# Nanobody variants against a DUF6916 domain-containing protein

A glutamate on one strand of the target, a DUF6916 domain-containing protein, offers its carboxylate to a cluster of polar side chains in the nanobody's CDR2. The rest of the site includes a phenylalanine and a pair of arginines, which face CDR3.

Target sequence: MEKYNFETLSTLLGQTLRTRVDDTEVEVEILDVARTATHGDKWDAFALYLKHQNDDVMFNQGIYEFSHPELGTAQLFVSPNSHEELEIIFSRRIQPQSEQ

Starting nanobody: DVQLVESGGGLVQAGGSLRLSCAASGFTIDEYMMYWGRQAPGKGREWVSGINPFTGRIAYASSVKGRFTISRDNAKNTLYLQMNNLKPEDTALYYCARVDVEDNEVDQYWGQGTQVTVSS

Modelled complex:
Amino acid sequence: MEKYNFETLSTLLGQTLRTRVDDTEVEVEILDVARTATHGDKWDAFALYLKHQNDDVMFNQGIYEFSHPELGTAQLFVSPNSHEELEIIFSRRIQPQSEQ
Amino acid sequence: DVQLVESGGGLVQAGGSLRLSCAASGFTIDEYMMYWGRQAPGKGREWVSGINPFTGRIAYASSVKGRFTISRDNAKNTLYLQMNNLKPEDTALYYCARVDVEDNEVDQYWGQGTQVTVSS
């Protein structure tokens, strides 16, 4: 989960994540990573955009388990933008430990 | 506390229109991801349309795209679903929801729903 961060995902554009929809294993391409309006001093926030071209698979909005050799496994909340494009929002509170 | 109250459902003939409202209290709707879902009798929940204020994106399920329009009125703190060209297969309990994605956790809050029945 912590490896699914803005900096790391930005280095992996064009690579694929694996997930499962029902009983079907699906590969999805890392299309883009972009900061959201929430991002700032208090929040580490970004959106991950994924693309697939499997006509036999339909993503619903919900939690799916993703895996990647470098990122490991994470359960992420997916919002479809279209049949092919998926959006995943990350919003993580920036801890004030750097001020200790 | 978080409350979502849907209204605007009813009985309508195929080809007709309805506008659903979701009055929100306890939070400001433009600060959260929100969506409309529906559940037909004897079936699972189906996501219908969502609005993401953090990215500006609005999306629709393929079954309703071109017929339904999600919108919001921040002054009334209310989410809307305009449903046009209704079909019998649109018959369902329609509910709105708020989604929180924070610190690797996802929490959802739902209203009780409003019934839409489309006669052929």

Numbering is sequential along each chain and follows no antibody scheme. All structures and outcomes here come from computed models of the interface, and none is measured.

At the start, binder Asn52, Thr55 and Arg57 surround that glutamate, target Glu87. CDR3 covers target Phe77 and reaches the strand from Ser91 to Arg93, while binder Tyr35 and Trp47 rest on target Gln61. Each step makes one change to the baseline, the best design so far.

## 1. N52D

Predicted binding verdict for N52D: greatly worsened. Binder Asn52 hydrogen-bonds to target Glu87, whereas the aspartate variant has no reliable pose. Aspartate has nearly the same shape, so the likely cause is chemical: it replaces a hydrogen-bond donor with a negative charge beside another carboxylate. Asn52 stays.

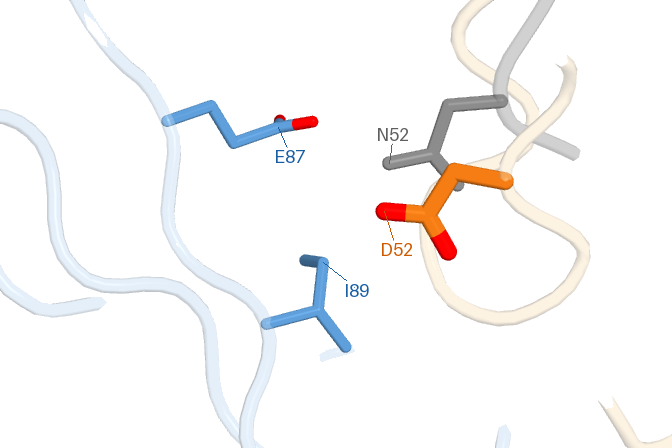
N52D beside target Glu87 and Ile89, with the old side chain gray, the new one orange and target residues blue. Throughout, dashed lines are the polar contacts of just the one model drawn; the description keeps to bonds found in a majority of the models.

## 2. Y35W

In this binder, Y35W is predicted to reduce binding sharply. Tyr35, in CDR1, lies against target Gln61. With tryptophan the nanobody cannot be placed confidently, perhaps because the fused rings need more room than this spot offers. The baseline keeps tyrosine.

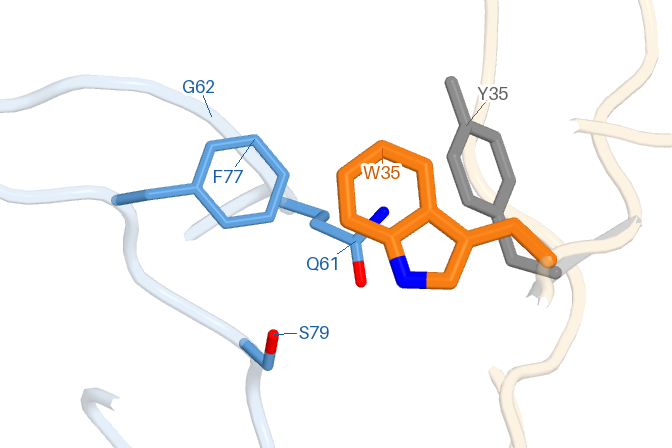
Y35W laid onto the baseline pose, with target Gln61, Gly62, Phe77 and Ser79.

## 3. R57G

As far as predicted binding goes, R57G is highly detrimental. Binder Arg57 forms salt bridges with target Glu85 and Glu87 and leans on Tyr49 and Asn81. Glycine supplies neither charge nor packing surface, which probably explains why no convincing complex emerges. The change is dropped.

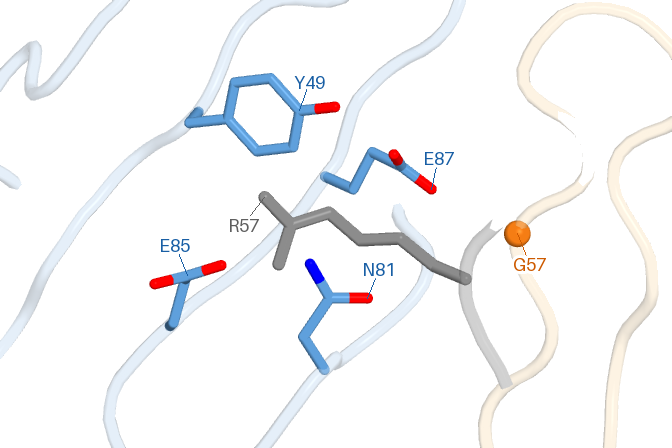
R57G with target Tyr49, Asn81, Glu85 and Glu87.

## 4. N52L

The computed verdict on N52L is much weaker binding. The variant lacks a dependable pose, and leucine cannot reproduce the hydrogen bond from binder Asn52 to target Glu87. Together with the aspartate result, this suggests that the position needs a polar donor. Asparagine remains.

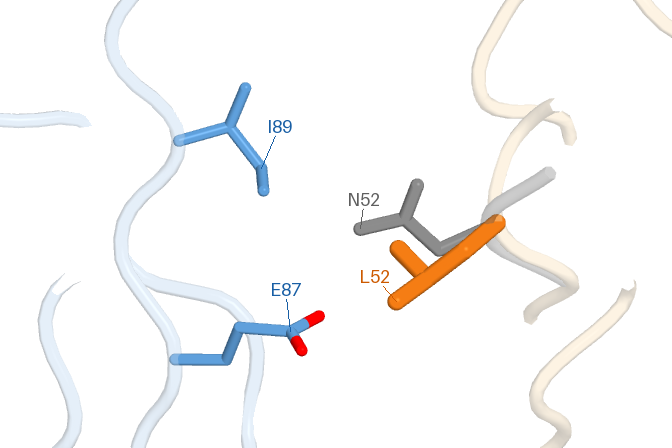
N52L laid onto the baseline pose, with target Glu87 and Ile89.

## 5. V101I

In this binder, V101I is expected to boost binding. Val101, in CDR3, only grazes target Ile89 and Ser91, while isoleucine settles against target Phe77. The extra carbon plausibly improves the hydrophobic fit. Binder Met33 gives up its own contact with that ring, and framework Arg45 gains a backbone hydrogen bond to target Asn60. V101I enters the baseline.

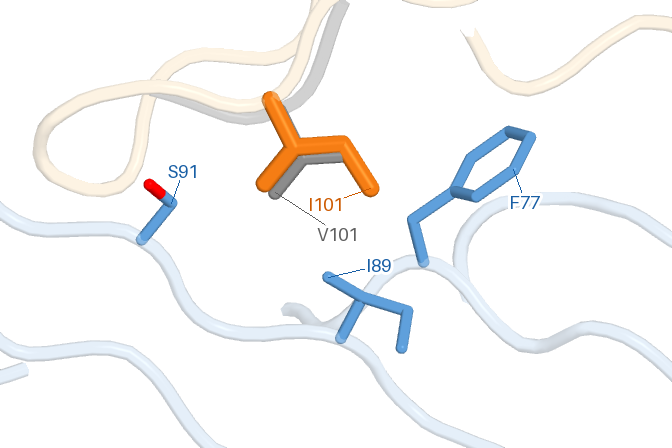
V101I with target Phe77, Ile89 and Ser91.

## 6. F54Y

For modelled binding to the target, F54Y is about neutral. Phe54, in CDR2, brushes the target loop from Thr36 to Thr38, and tyrosine makes firmer contact with Thr38. The added hydroxyl seems to fit without offering a clear advantage, so the baseline keeps phenylalanine.

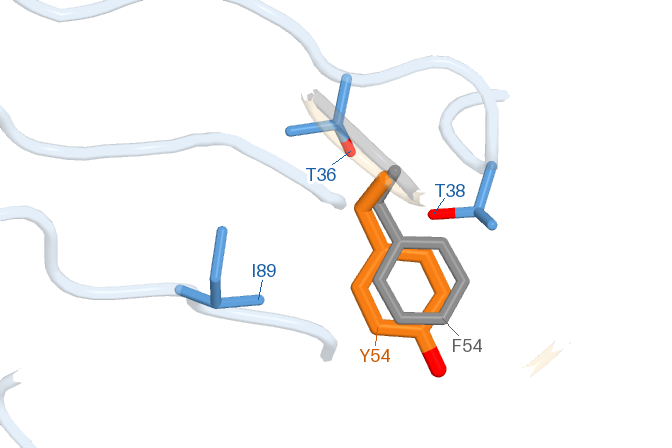
F54Y with target Thr36, Thr38 and Ile89.

## 7. N104G

Predicted binding verdict for N104G: worsened. Asn104, in CDR3, hydrogen-bonds to target Arg92, whereas glycine makes no lasting contact with the target. Losing that bond is the simplest explanation, though glycine may also loosen the loop. The change is not kept.

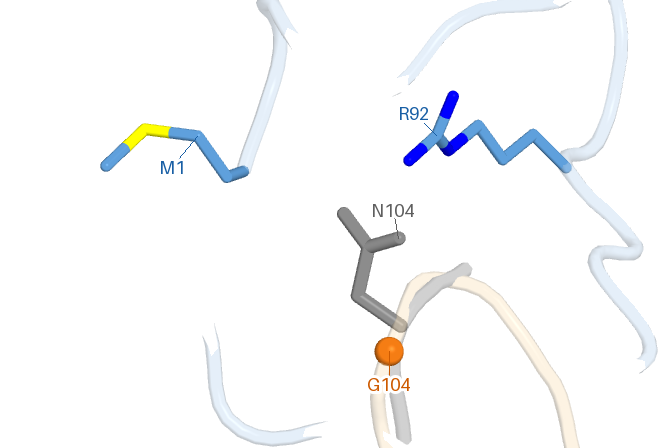
N104G with target Met1 and Arg92.

## 8. N104R

In this binder, N104R reduces computed binding. The hydrogen bond to target Arg92 disappears, and the new arginine merely skims target Tyr4, Ala74 and Gln75, possibly turned away by the like charge of Arg92. Binder Phe54 gains packing against target Thr36 and Thr38, but binder Arg45 loses its bond to target Asn60. The baseline is unchanged.

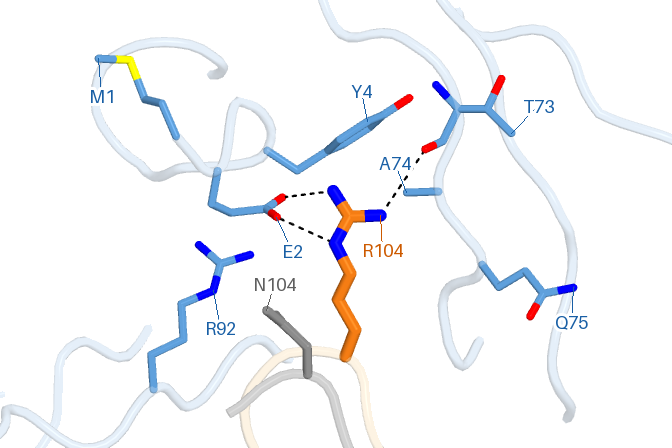
N104R with target residues including Tyr4, Ala74, Gln75 and Arg92.

## 9. R57F

As far as binding the target goes, R57F is predicted to be very detrimental. In the current baseline, binder Arg57 both hydrogen-bonds to and lies against target Tyr49, and it pairs with Glu85 and Glu87. The variant yields no trustworthy pose, suggesting that an aromatic ring cannot stand in for those polar interactions. Arg57 stays.

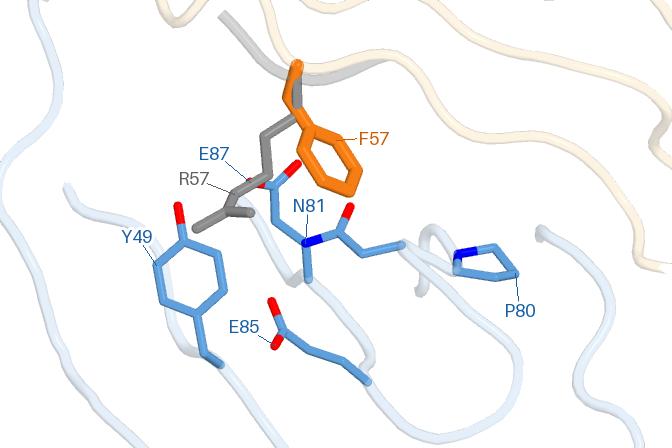
R57F laid onto the baseline pose, with target Tyr49, Pro80, Asn81, Glu85 and Glu87.

## 10. D103E

The modelled verdict on D103E is far poorer binding. Asp103, in CDR3, bonds backbone to backbone with target Ser91 and also hydrogen-bonds to the backbone of Arg93. Glutamate loses these bonds and rests against target Arg92. Binder Asn104 loses its bond to that arginine, and binder Arg45 and Trp47 lose theirs to target Asn60. Since the charge is the same, the extra length probably upsets the fit. Aspartate remains.

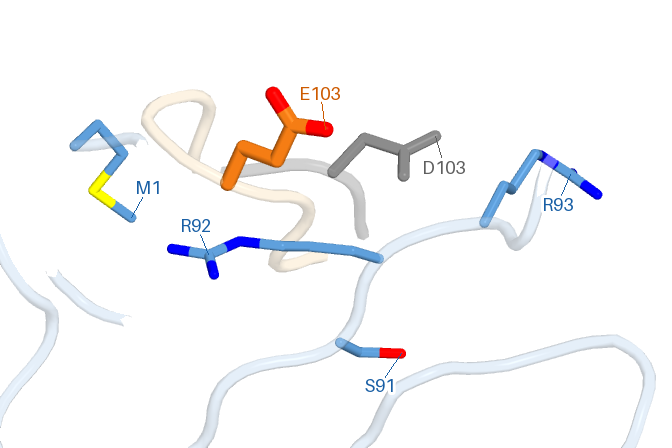
D103E with target Met1, Ser91, Arg92 and Arg93.

## 11. T55N

In this binder, T55N is expected to weaken binding severely. Thr55, in CDR2, sits against target Glu87 and hydrogen-bonds to it. Asparagine can donate hydrogen bonds too, yet the variant's placement is uncertain. Threonine's compact, branched shape may be what positions the donor. The change is dropped.

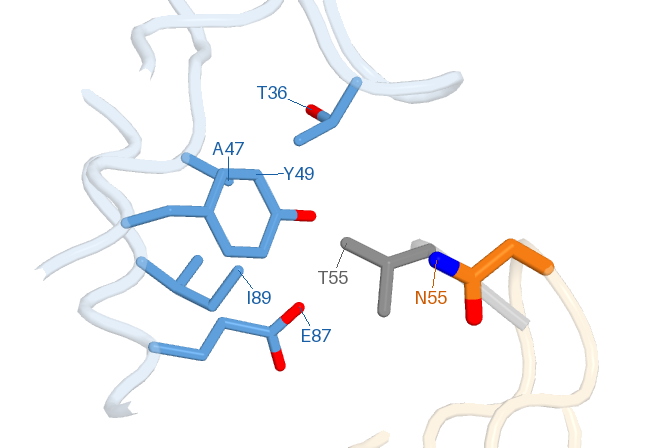
T55N laid onto the baseline pose, with target Thr36, Ala47, Tyr49, Glu87 and Ile89.

## 12. V106T

For predicted binding, V106T is essentially neutral. Val106, in CDR3, touches target Phe77, and threonine preserves that contact. The two side chains have similar outlines, so shape appears to matter more here than a fully nonpolar surface. The baseline keeps valine.

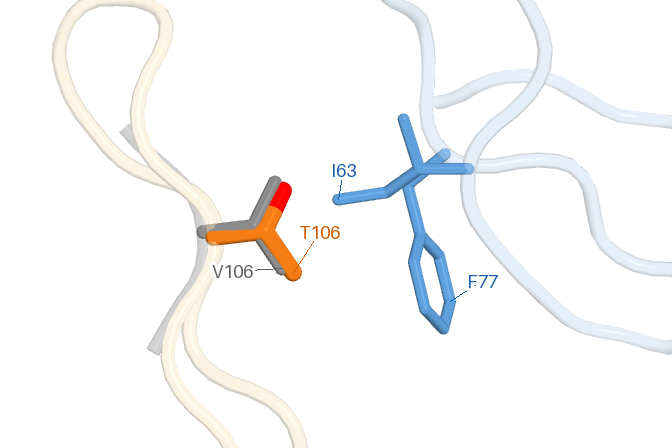
V106T with target Ile63 and Phe77.

## 13. D103N

Computed binding verdict for D103N: worsened. Asparagine retains the backbone pairing with target Ser91 but loses the bond to the Arg93 backbone, perhaps because an amide is a weaker acceptor than a carboxylate. Binder Arg45 also loses its bond to target Asn60. New packing of binder Asn52 on target Ile89 and binder Phe54 on target Thr36 apparently does not compensate. Asp103 stays.

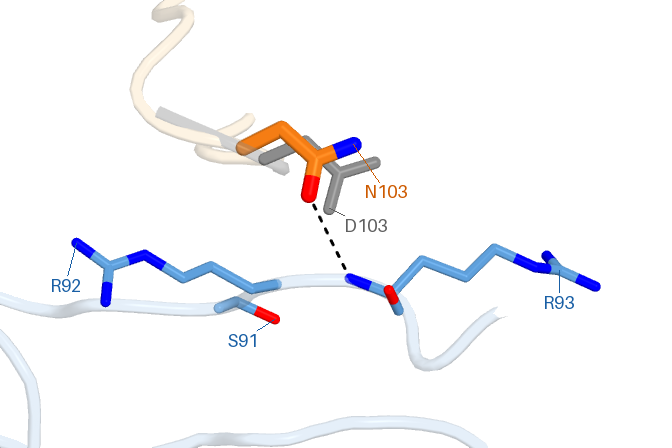
D103N with target Ser91, Arg92 and Arg93.

## 14. R57M

In this binder, R57M greatly reduces predicted binding. Methionine is long and flexible like arginine but cannot form salt bridges with target Glu85 and Glu87, and no credible pose results. Glycine and phenylalanine fare similarly, which points to the charged tip as the feature that matters. Arginine remains.

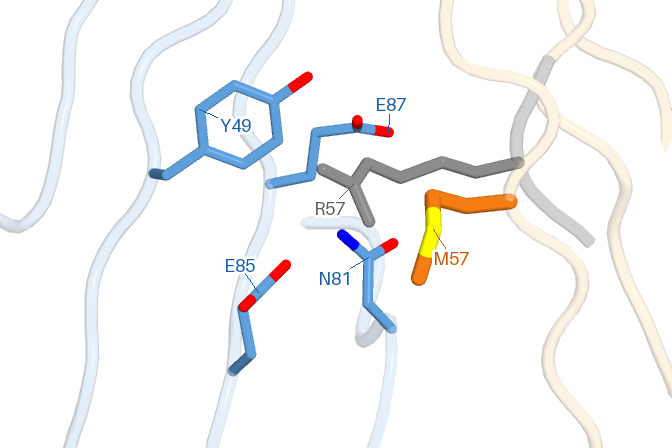
R57M with target Tyr49, Asn81, Glu85 and Glu87.

## 15. D100R

As far as modelled binding goes, D100R is beneficial. Neither aspartate nor arginine at this CDR3 position touches the target consistently, so the contacts do not explain the gain. An effect on loop shape or overall charge is possible but untested. D100R joins V101I in the baseline.

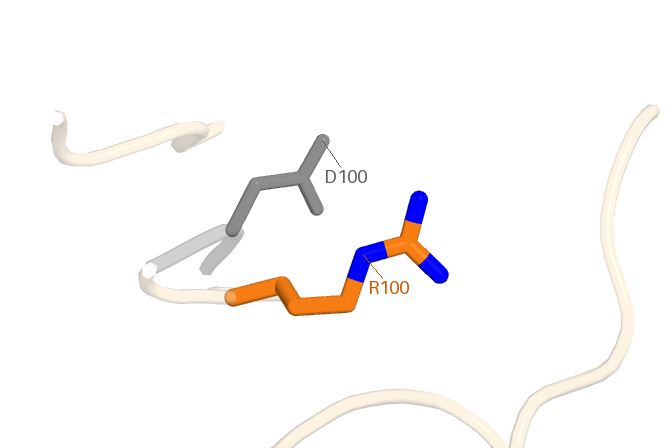
D100R, with no target residue close enough to be drawn.

## 16. T55V

The predicted verdict on T55V is weaker binding. Valine gives up binder Thr55's hydrogen bond and packing with target Glu87 and meets target Thr36 instead. Binder Arg57 also loses its hydrogen bond to target Tyr49. The setback is milder than with asparagine, suggesting that threonine's shape and hydroxyl both contribute. Thr55 stays.

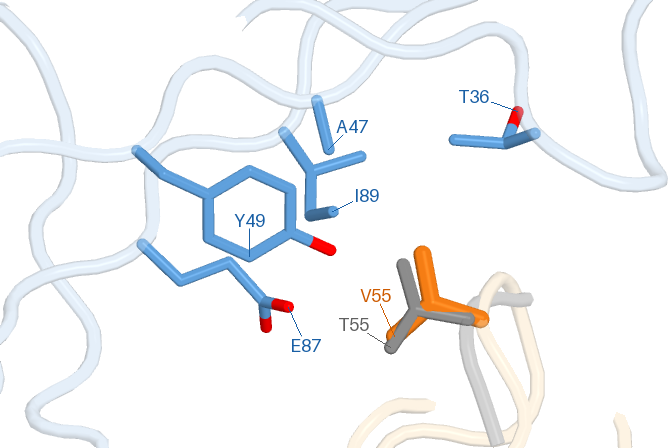
T55V with target Thr36, Ala47, Tyr49, Glu87 and Ile89.

## 17. V106I

In this binder, V106I is computed to reduce binding drastically. Isoleucine keeps valine's contact with target Phe77 and adds Ile63 and Leu76, but the nanobody shifts. Binder Met33 and Phe54 gain packing, while backbone hydrogen bonds break between binder Phe54 and target Ala37, and from binder Arg45 and Trp47 to target Asn60. The extra bulk probably pushes the interface out of alignment. Valine remains.

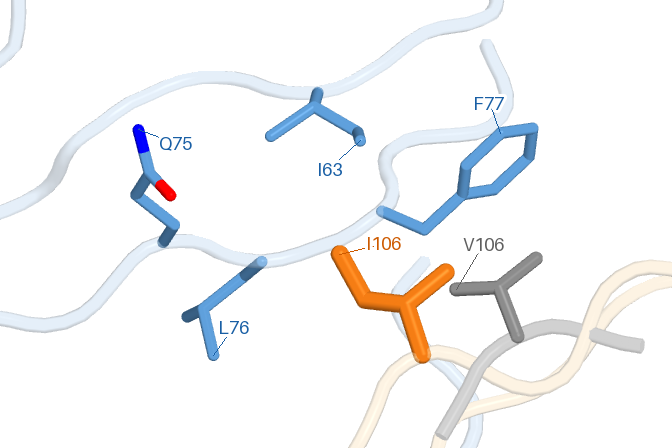
V106I with target Ile63, Gln75, Leu76 and Phe77.

## 18. N104D

For binding to the target, N104D is predicted to be beneficial. Binder Asn104 lies against target Met1 and hydrogen-bonds to Arg92. Aspartate keeps the Met1 contact, packs against Arg92 and forms a salt bridge with it, although binder Arg57 loses its hydrogen bond to target Tyr49. Charge pairing likely explains the gain and fits the poorer results with glycine and arginine. N104D is kept.

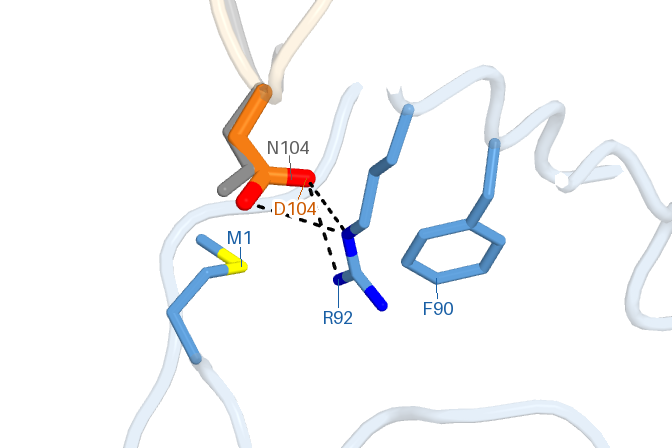
N104D with target Met1, Phe90 and Arg92.

## The best design

The top-ranked variant is D100R+V101I+N104D. It is predicted to bind far better than the starting nanobody, and its interface is modelled with confidence.

Final sequence: DVQLVESGGGLVQAGGSLRLSCAASGFTIDEYMMYWGRQAPGKGREWVSGINPFTGRIAYASSVKGRFTISRDNAKNTLYLQMNNLKPEDTALYYCARVRIEDDEVDQYWGQGTQVTVSS

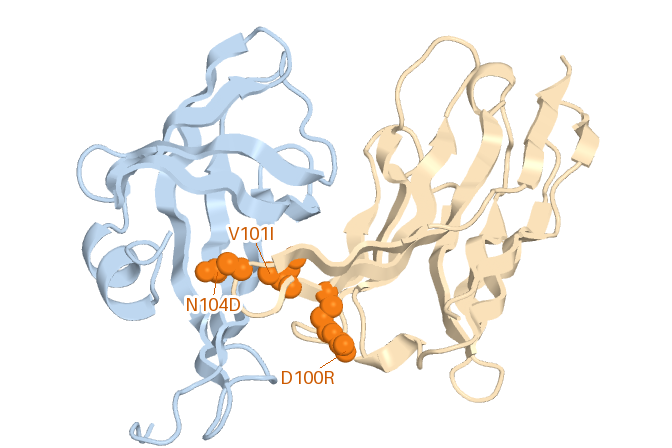
The whole final complex, with the target pale blue, the binder pale orange and the side chains of D100R+V101I+N104D as orange spheres.

## What this target wants from a binder

At target Glu85 and Glu87, the predictions favor well-placed donors and a positive charge: binder Asn52, Thr55 and Arg57. Acidic or nonpolar replacements fare poorly, as does a differently shaped donor at position 55.

Along target Ser91 to Arg93, they favor short acidic side chains. Binder Asp103 holds the strand's backbone and pairs with target Arg93, while binder Asp104 pairs with target Arg92. Lengthening or neutralizing position 103 is disfavored, as is glycine or arginine at 104.

Around target Phe77, binder Val99, Ile101 and Val106 supply hydrophobic packing, and the preferred size depends on the position: isoleucine at 101, but nothing bulkier than valine or threonine at 106. Binder Tyr35 and Trp47 cover target Gln61, where tryptophan at 35 is best avoided. Binder position 54 accepts phenylalanine or tyrosine, and position 100 favors arginine over aspartate without a steady contact. Overall, the predictions disfavor extra packing that comes at the cost of backbone hydrogen bonds.